# Designing a minibinder against the protein component of ribonuclease P

The target is the protein component of ribonuclease P, the enzyme that trims the 5′ ends of precursor tRNAs, from the Bacteroidota/Chlorobiota group. Its binding site spans helices, strands and loops, mixing exposed aromatic side chains with many lysines and arginines.

Target sequence: MKQYGLSAAERIKRKKDFELVYNKGYVLISPSKKLKAIYYAESQAEDPGVKTAYAVARKSGKAVWRNRIKRLMRESYRLNKSILTEPCNENKIKLLLVFASHTMNQTRNKKVKLNEVMPEVVELMKKVKDRLELK

The starting binder has 67 residues and three helices, with a loop between the first two lying against the target.

Starting sequence: MKTISYEELKKILSERLNEIPSDLPIDYIVSILYGYLENKGYLKEYSNISKELVEKIVKEIIKELNE

Here is the predicted structure of the unmutated complex.
């Protein structure tokens, strides 16, 4: 499945990149407060584009539930990634972006569907785009 | 000048750990958390925080969460 290898290239892998996003990045919270984004951007990058990671708090639910939330966030990004990938490439921006759970947990959100997660992810992506002034 | 208790430091690190992908190598997690402590001024305020102490606490937190 060669496509997964290309998708893996869009993930944050380097220790330095995780250090940048968590230690120098900014935090945005979705309107419902269910999810948040942590991001870091470099202008005039030699390797422009978007790399992502996904975090769900271990105490928010059981492993199966947490893995589902992570998959829904990843799918939501994949289906909408052009919102960020196109302007980042055009403007030579390297964007490191972590999607994370915020108030979402298994007790309050037992069965979660893509149509509940995707709007939250898209709104976070639009907020990041606006903060980077990529218009 | 000051020292921070093991339990207070563990509480701080435990809360921050929830925002970090759970599948990262432990040295990535320790580096992120140590940088967090530096950025918040804990390393200037407390003399007893080292990377070794952070690693010990992180391993303990992760072990407890896997139980």
């Amino acid at each position: 499945m060669k496509q997964y290898g290309l998708s893996a290239a869009e993930r944050i892998k380097r220790k330095k990149d995780f250090e940048l996003v968590y230690n120098k990045g900014y935090v945005l919270i979705s309107p419902s407060k269910k999810l948040k984004a942590i991001y870091y951007a470099e202008s005039q990058a030699e390797d422009p584009g978007v790399k992502t990671a996904y975090a769900v708090a271990r105490k928010s639910g059981k492993a199966v539930w947490r893995n589902r939330i992570k998959r829904l966030m990843r799918e939501s990004y994949r289906l909408n990634k052009s919102i960020l990938t196109e302007p980042c490439n055009e403007n030579k921006i390297k964007l490191l972006l972590v999607f994370a759970s915020h108030t979402m947990n298994q007790t309050r959100n037992k069965k979660v569907k893509l149509n509940e997660v995707m709007p939250e992810v898209v709104e976070l992506m639009k907020k990041v785009k606006d903060r980077l002034e990529l218009k | 000048m000051k020292t921070i208790s093991y339990e207070e430091l563990k509480k701080i690190l435990s809360e921050r750990l929830n925002e970090i992908p759970s599948d990262l190598p432990i040295d990535y997690i320790v580096s992120i958390l140590y940088g967090y402590l530096e950025n918040k001024g804990y390393l200037k305020e407390y003399s007893n925080i080292s990377k070794e102490l952070v690693e010990k606490i992180v391993k303990e937190i992760i072990k407890e969460l896997n139980e």

All structures and effects described here are computed predictions, and real binding may differ. Each candidate is built from and compared with the current lead, initially the starting binder. Mutations always refer to the binder.

## Y28→W

Binder Y28, in helix 2, packs against target R14, K15 and F18 and hydrogen-bonds to the backbone of target K13. With tryptophan here, predicted binding is improved, and the candidate becomes the current lead. W28 gives up the hydrogen bond but packs against all four residues. Its broader ring probably covers more of the aromatic and aliphatic surface they present.

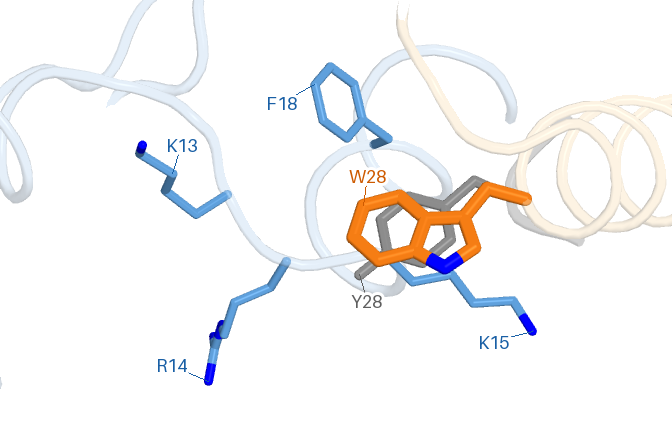
Y28→W beside target K13, R14, K15 and F18, with the old side chain gray, the new one orange and target residues blue. Dashes in these pictures mark polar contacts in a single prediction; only those that persist from model to model count as bonds in the text.

## E19→A

Binder E19, in helix 1, packs against target K36 and I38, forms a salt bridge with K36 and hydrogen-bonds through its backbone to target Y22. Predicted binding is essentially unchanged with alanine, so the current lead stays. Only the backbone bond survives, suggesting that the side-chain contacts add little.

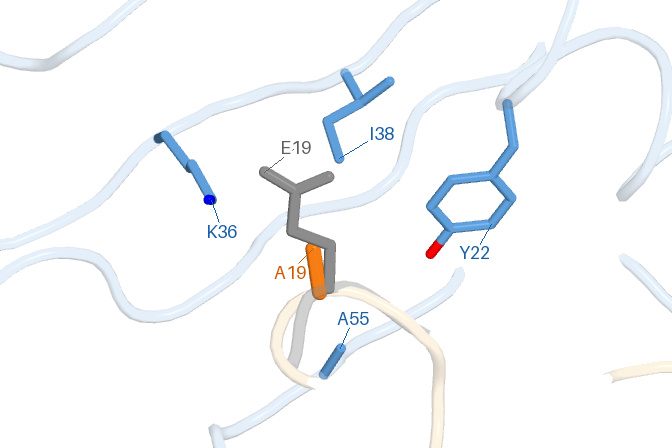
E19→A near target Y22, K36, I38 and A55.

## L24→F

Binder L24 sits in the loop, against target F18. The phenylalanine candidate is expected to be a much weaker binder. The new ring still touches target F18, but binder P21 and I32 lose contact with it, so the extra bulk may crowd out its neighbors.

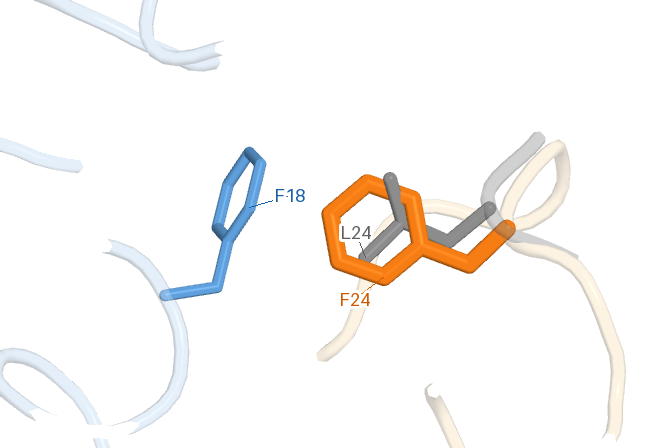
L24→F beside target F18.

## E19→L, L24→I and W28→F

These mutations replace the binder's partner for target K36 and two residues touching target F18. Predicted affinity decreases sharply. The model cannot place this candidate reliably, so its contacts offer no explanation.

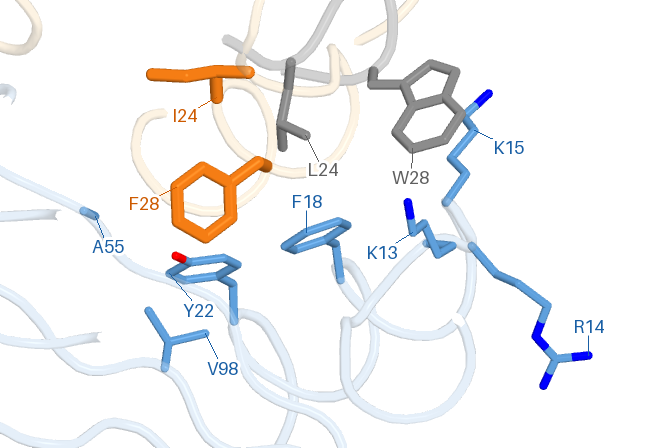
W28→F and L24→I laid onto the earlier design's pose, near target K13, R14, K15, F18 and Y22.

## Y36→F

Binder Y36, in helix 2, makes a backbone hydrogen bond to target N23. Removing its hydroxyl leaves predicted binding about the same, and tyrosine is retained. F36 makes the same bond, which needs no side-chain hydroxyl.

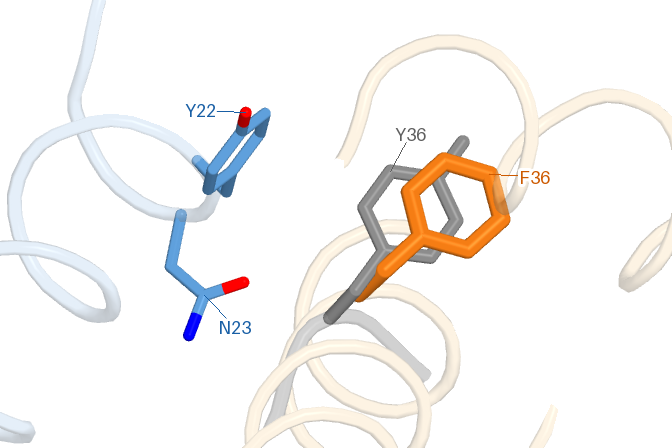
Y36→F near target Y22 and N23.

## E19→L, P21→D and E38→K

Binder E19 pairs with target K36, while loop residue P21 packs against target F18, Y22 and A55. Binder E38, in helix 2, has no consistent partner. The combination is computed to be strongly unfavorable. L19 loses the salt bridge, K38 stays clear, and D21 trades packing for a backbone bond to target Y22 and a salt bridge with target K70. That charge pair may be poor compensation for proline's fit and rigidity.

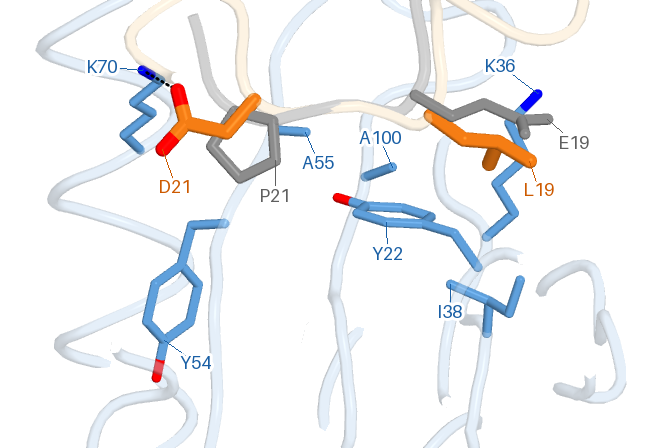
E19→L and P21→D near target Y22, K36, I38, A55 and K70.

## N18→D and S22→E

Binder N18, in helix 1, rests on target A57, and loop residue S22 only grazes target R58 and K70. Predicted affinity increases, and both mutations enter the current lead. D18 forms a salt bridge with target K59. E22 bridges target R66 and K70 and adds a backbone hydrogen bond to R58. The acids plausibly complement this basic patch, although the pair does not reveal which matters more.

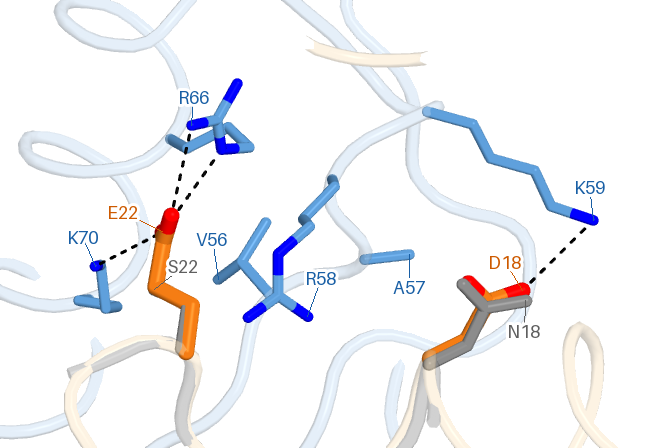
N18→D and S22→E near target A57, R58, K59, R66 and K70.

## E15→D, L24→F and W28→F

Binder E15, in helix 1, now has no stable contact, whereas L24 and W28 share target F18. Predicted binding is greatly reduced. D15 gains a salt bridge with target K59 and F24 still meets target F18, but F28 reaches only target K15. The smaller ring at 28 probably compounds the cost already seen for F24.

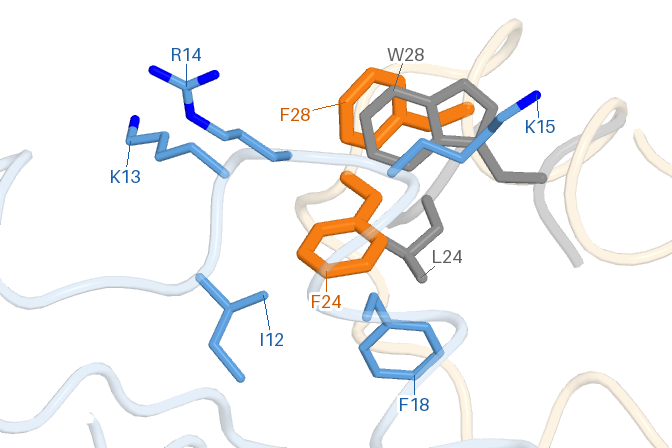
W28→F and L24→F near target I12, K13, R14, K15 and F18.

## E22→R and L24→M

In the binder's loop, E22 pairs with target R66 and K70, and L24 touches target F18. This candidate is expected to be a far weaker binder. M24 keeps its contact, but R22 loses both salt bridges and brings positive charge close to target R66. Repulsion is a likely contributor, though methionine may share the blame.

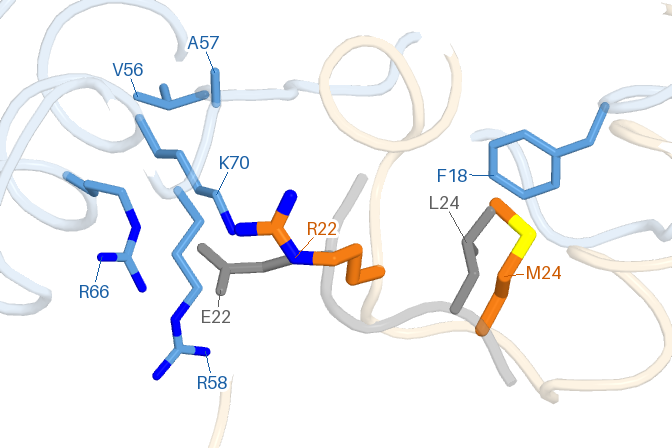
E22→R and L24→M near target F18, R58, R66 and K70.

## W28→E

Binder W28 lies across target K13, R14, K15 and F18. Glutamate is computed to be unfavorable here. It touches only K15 and forms no salt bridge, suggesting that this patch rewards broad packing more than opposite charge.

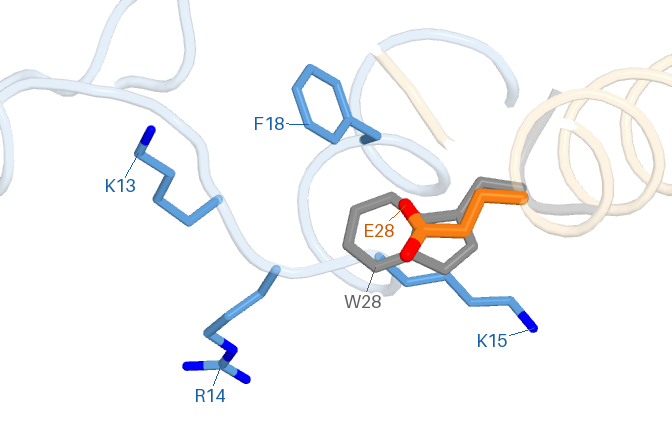
W28→E beside target K13, R14, K15 and F18.

## I32→N and N39→F

In helix 2, binder I32 packs against target E19 and Y22, and binder N39 hydrogen-bonds to the backbone of target N23. Predicted affinity decreases steeply. No dependable binding arrangement emerges, so blame cannot be assigned, but each mutation removes the chemistry its old contact used.

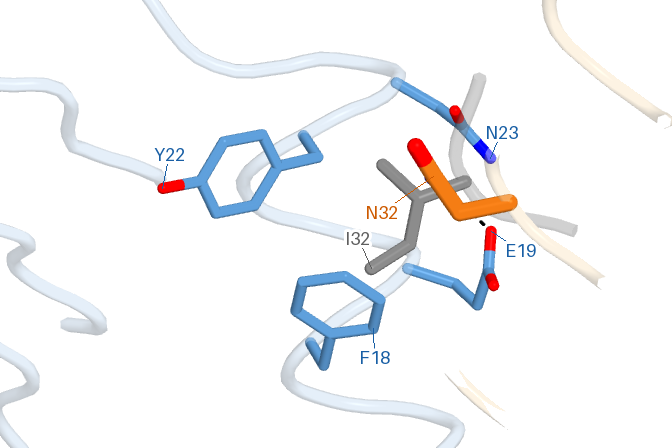
I32→N near target F18, E19, Y22 and N23.

## L24→I and G35→A

Binder L24 contacts target F18, and G35, in helix 2, lightly brushes target N23. Together the mutations reduce predicted binding. Both contacts persist, while binder D18 and I62 lose packing against target K59 and R58, respectively. A small shift in fit is possible, but the cause is unclear.

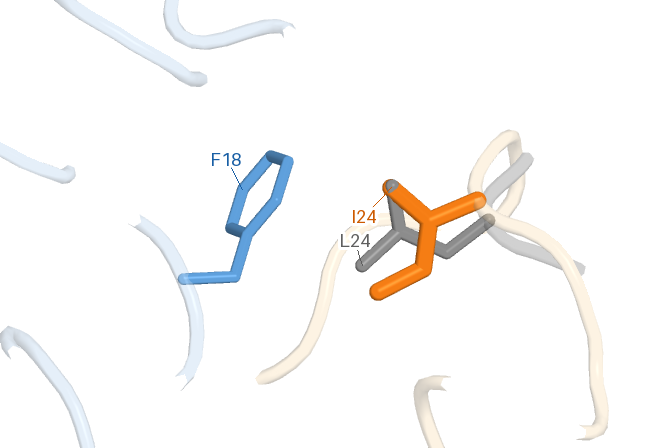
L24→I beside target F18.

## D18→I, E19→A and E22→R

These three binder acids pair with target K59, K36 and the R66/K70 patch, respectively. Replacing them is computed to be highly unfavorable. All their salt bridges disappear, and R22 scarcely reaches target R58. Because A19 alone was tolerated earlier, positions 18 and 22 are the likelier causes.

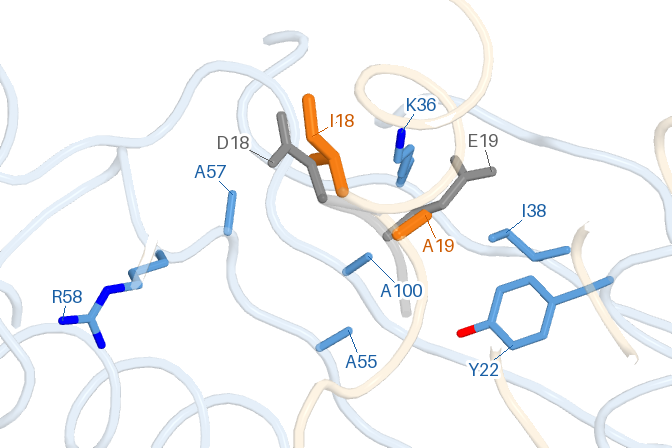
E19→A and D18→I near target Y22, K36, I38, A57 and R58.

## L17→I, N39→S and L65→D

Binder L17, in helix 1, grazes target R58, and N39 bonds to the backbone of target N23. Binder L65, in helix 3, packs against target R58 and K59. The candidate is expected to be a stronger binder and becomes the current lead. I17 remains peripheral, S39 keeps the hydrogen bond and adds packing against N23, and D65 touches R58 without a salt bridge. A closer fit at 39 or negative charge near the basic patch could help, but neither is tested alone.

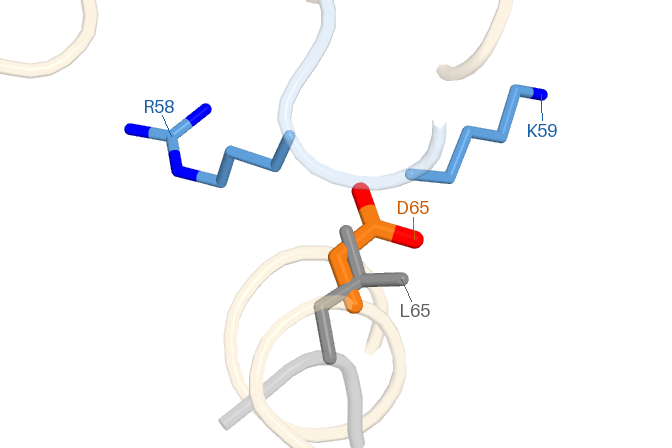
L65→D near target R58 and K59.

## D18→N

Binder D18 rests on target A57 and pairs with target K59. Restoring asparagine makes little difference to predicted binding, and the current lead keeps aspartate. N18 retains only the A57 contact. The salt bridge thus seems dispensable, pointing to E22 as the likelier source of the earlier paired gain.

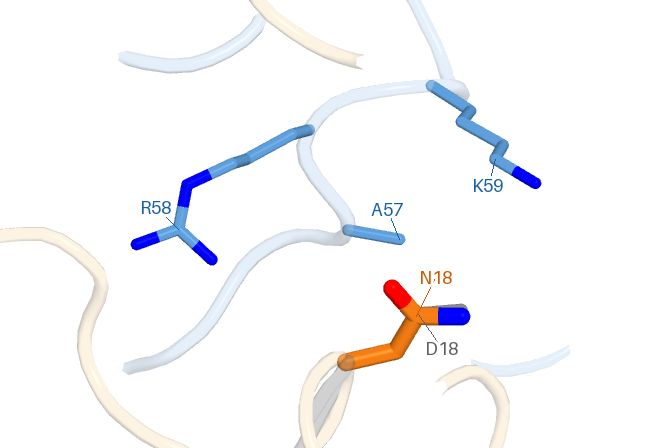
D18→N near target A57, R58 and K59.

## L24→Y and I32→F

Binder L24 and I32 both touch target F18, and I32 also meets target E19 and Y22. With two aromatic replacements, predicted binding is much reduced. Y24 adds contacts with target I12 and A53, and F32 reaches target N23, but binder P21 loses F18 and binder E19 loses K36 and I38 packing. The larger rings probably force a poorer overall fit.

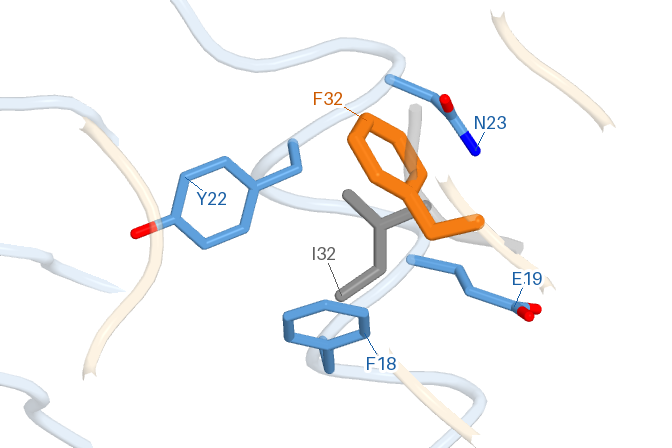
I32→F near target F18, E19, Y22 and N23.

## E19→W, I20→V and L24→M

Binder E19 contacts target K36 and I38, while loop residues I20 and L24 rest on target Y22 and F18, respectively. Predicted affinity decreases substantially. W19 reaches target V27 but loses the salt bridge, V20 and M24 keep their partners, and binder P21 leaves target A55. The loop may sit less well, though no single mutation is implicated.

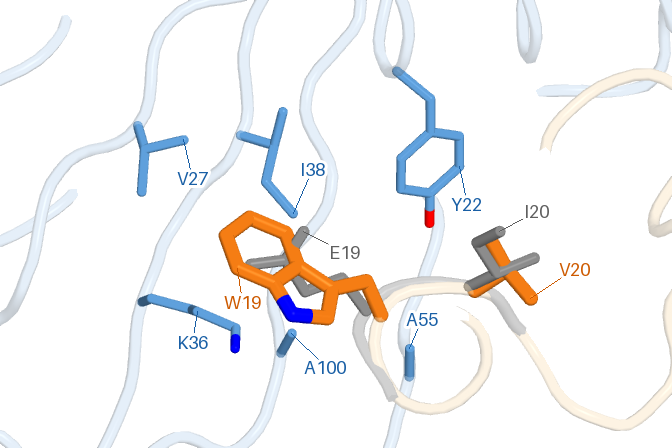
E19→W and I20→V near target Y22, V27, K36, I38 and A55.

## D18→E and E19→K

Binder D18 and E19 form salt bridges with target K59 and K36, respectively. The result is expected to be a much weaker binder. E18 exchanges its bridge for packing and hydrogen bonds along target R58 and K59, while K19 places positive charge beside target K36. Since losing either bridge alone was tolerated, repulsion or a displaced loop is the more plausible cause.

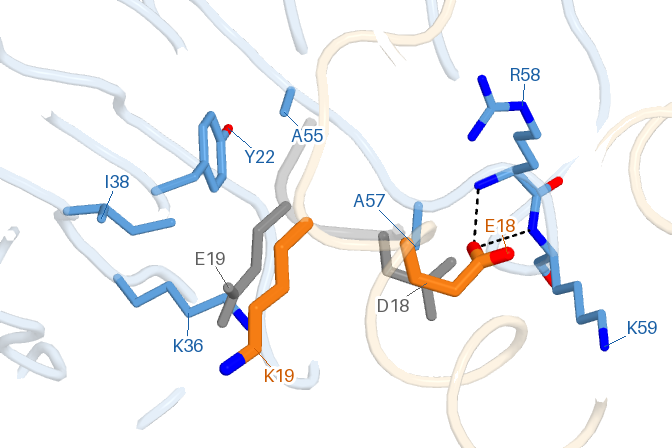
E19→K and D18→E near target Y22, K36, A57, R58 and K59.

## P21→F and W28→E

Binder P21 packs against target F18 and A55, and W28 covers target K13, R14, K15 and F18. Predicted binding is severely reduced, with no trustworthy placement on the target. E28 was already unfavorable alone, and replacing the compact proline may add to the damage.

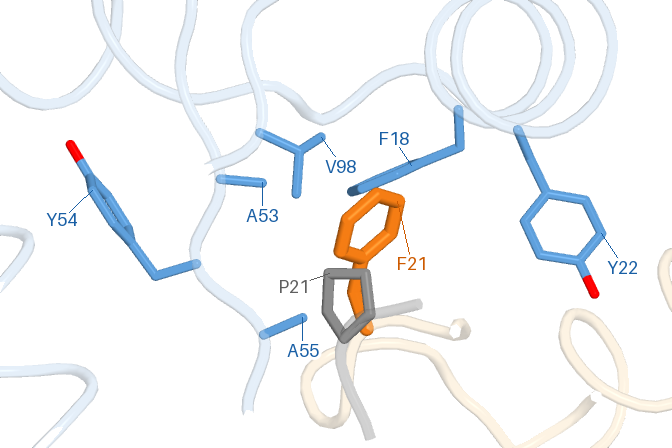
P21→F near target F18, Y22, A53, Y54, A55 and V98.

## The final design

The best design carries L17→I, N18→D, S22→E, Y28→W, N39→S and L65→D. It is expected to be a much stronger binder than the start, and its interface is predicted with confidence.

Final sequence: MKTISYEELKKILSERIDEIPEDLPIDWIVSILYGYLESKGYLKEYSNISKELVEKIVKEIIKEDNE

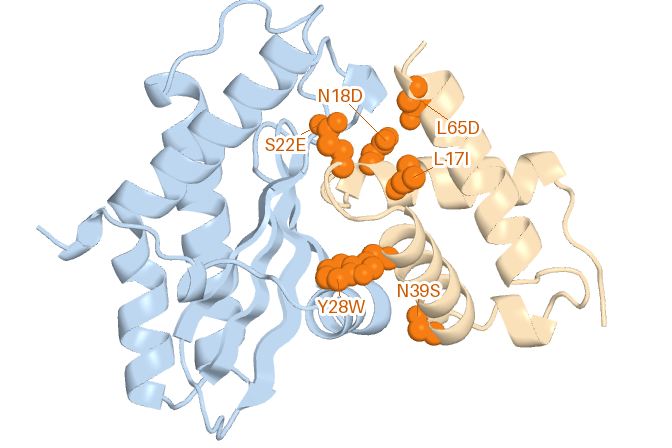
The final complex, with the target pale blue, the binder pale orange and side chains that differ from the start as orange spheres.

## What the target wants

The predictions favor a close nonpolar fit around target F18 and Y22, supplied by binder I20, P21, L24, W28 and I32. Position 28 does best with tryptophan's broad ring. Position 24 appears to need leucine, since every candidate replacing it fares worse, although only phenylalanine is tested alone.

Beside this core, the predictions favor an acid at binder position 22, facing target R66 and K70. The salt bridges at 18 and 19 are individually dispensable, as is the hydroxyl at 36. Serine at 39, against target N23, and aspartate at 65, against target R58, are favored only as part of a group with I17.

The predictions argue against positive charge at binder positions 19 and 22, added bulk at 24, and trading the packing at 21, 28 or 32 for polar side chains, though much of this evidence comes from combined mutations.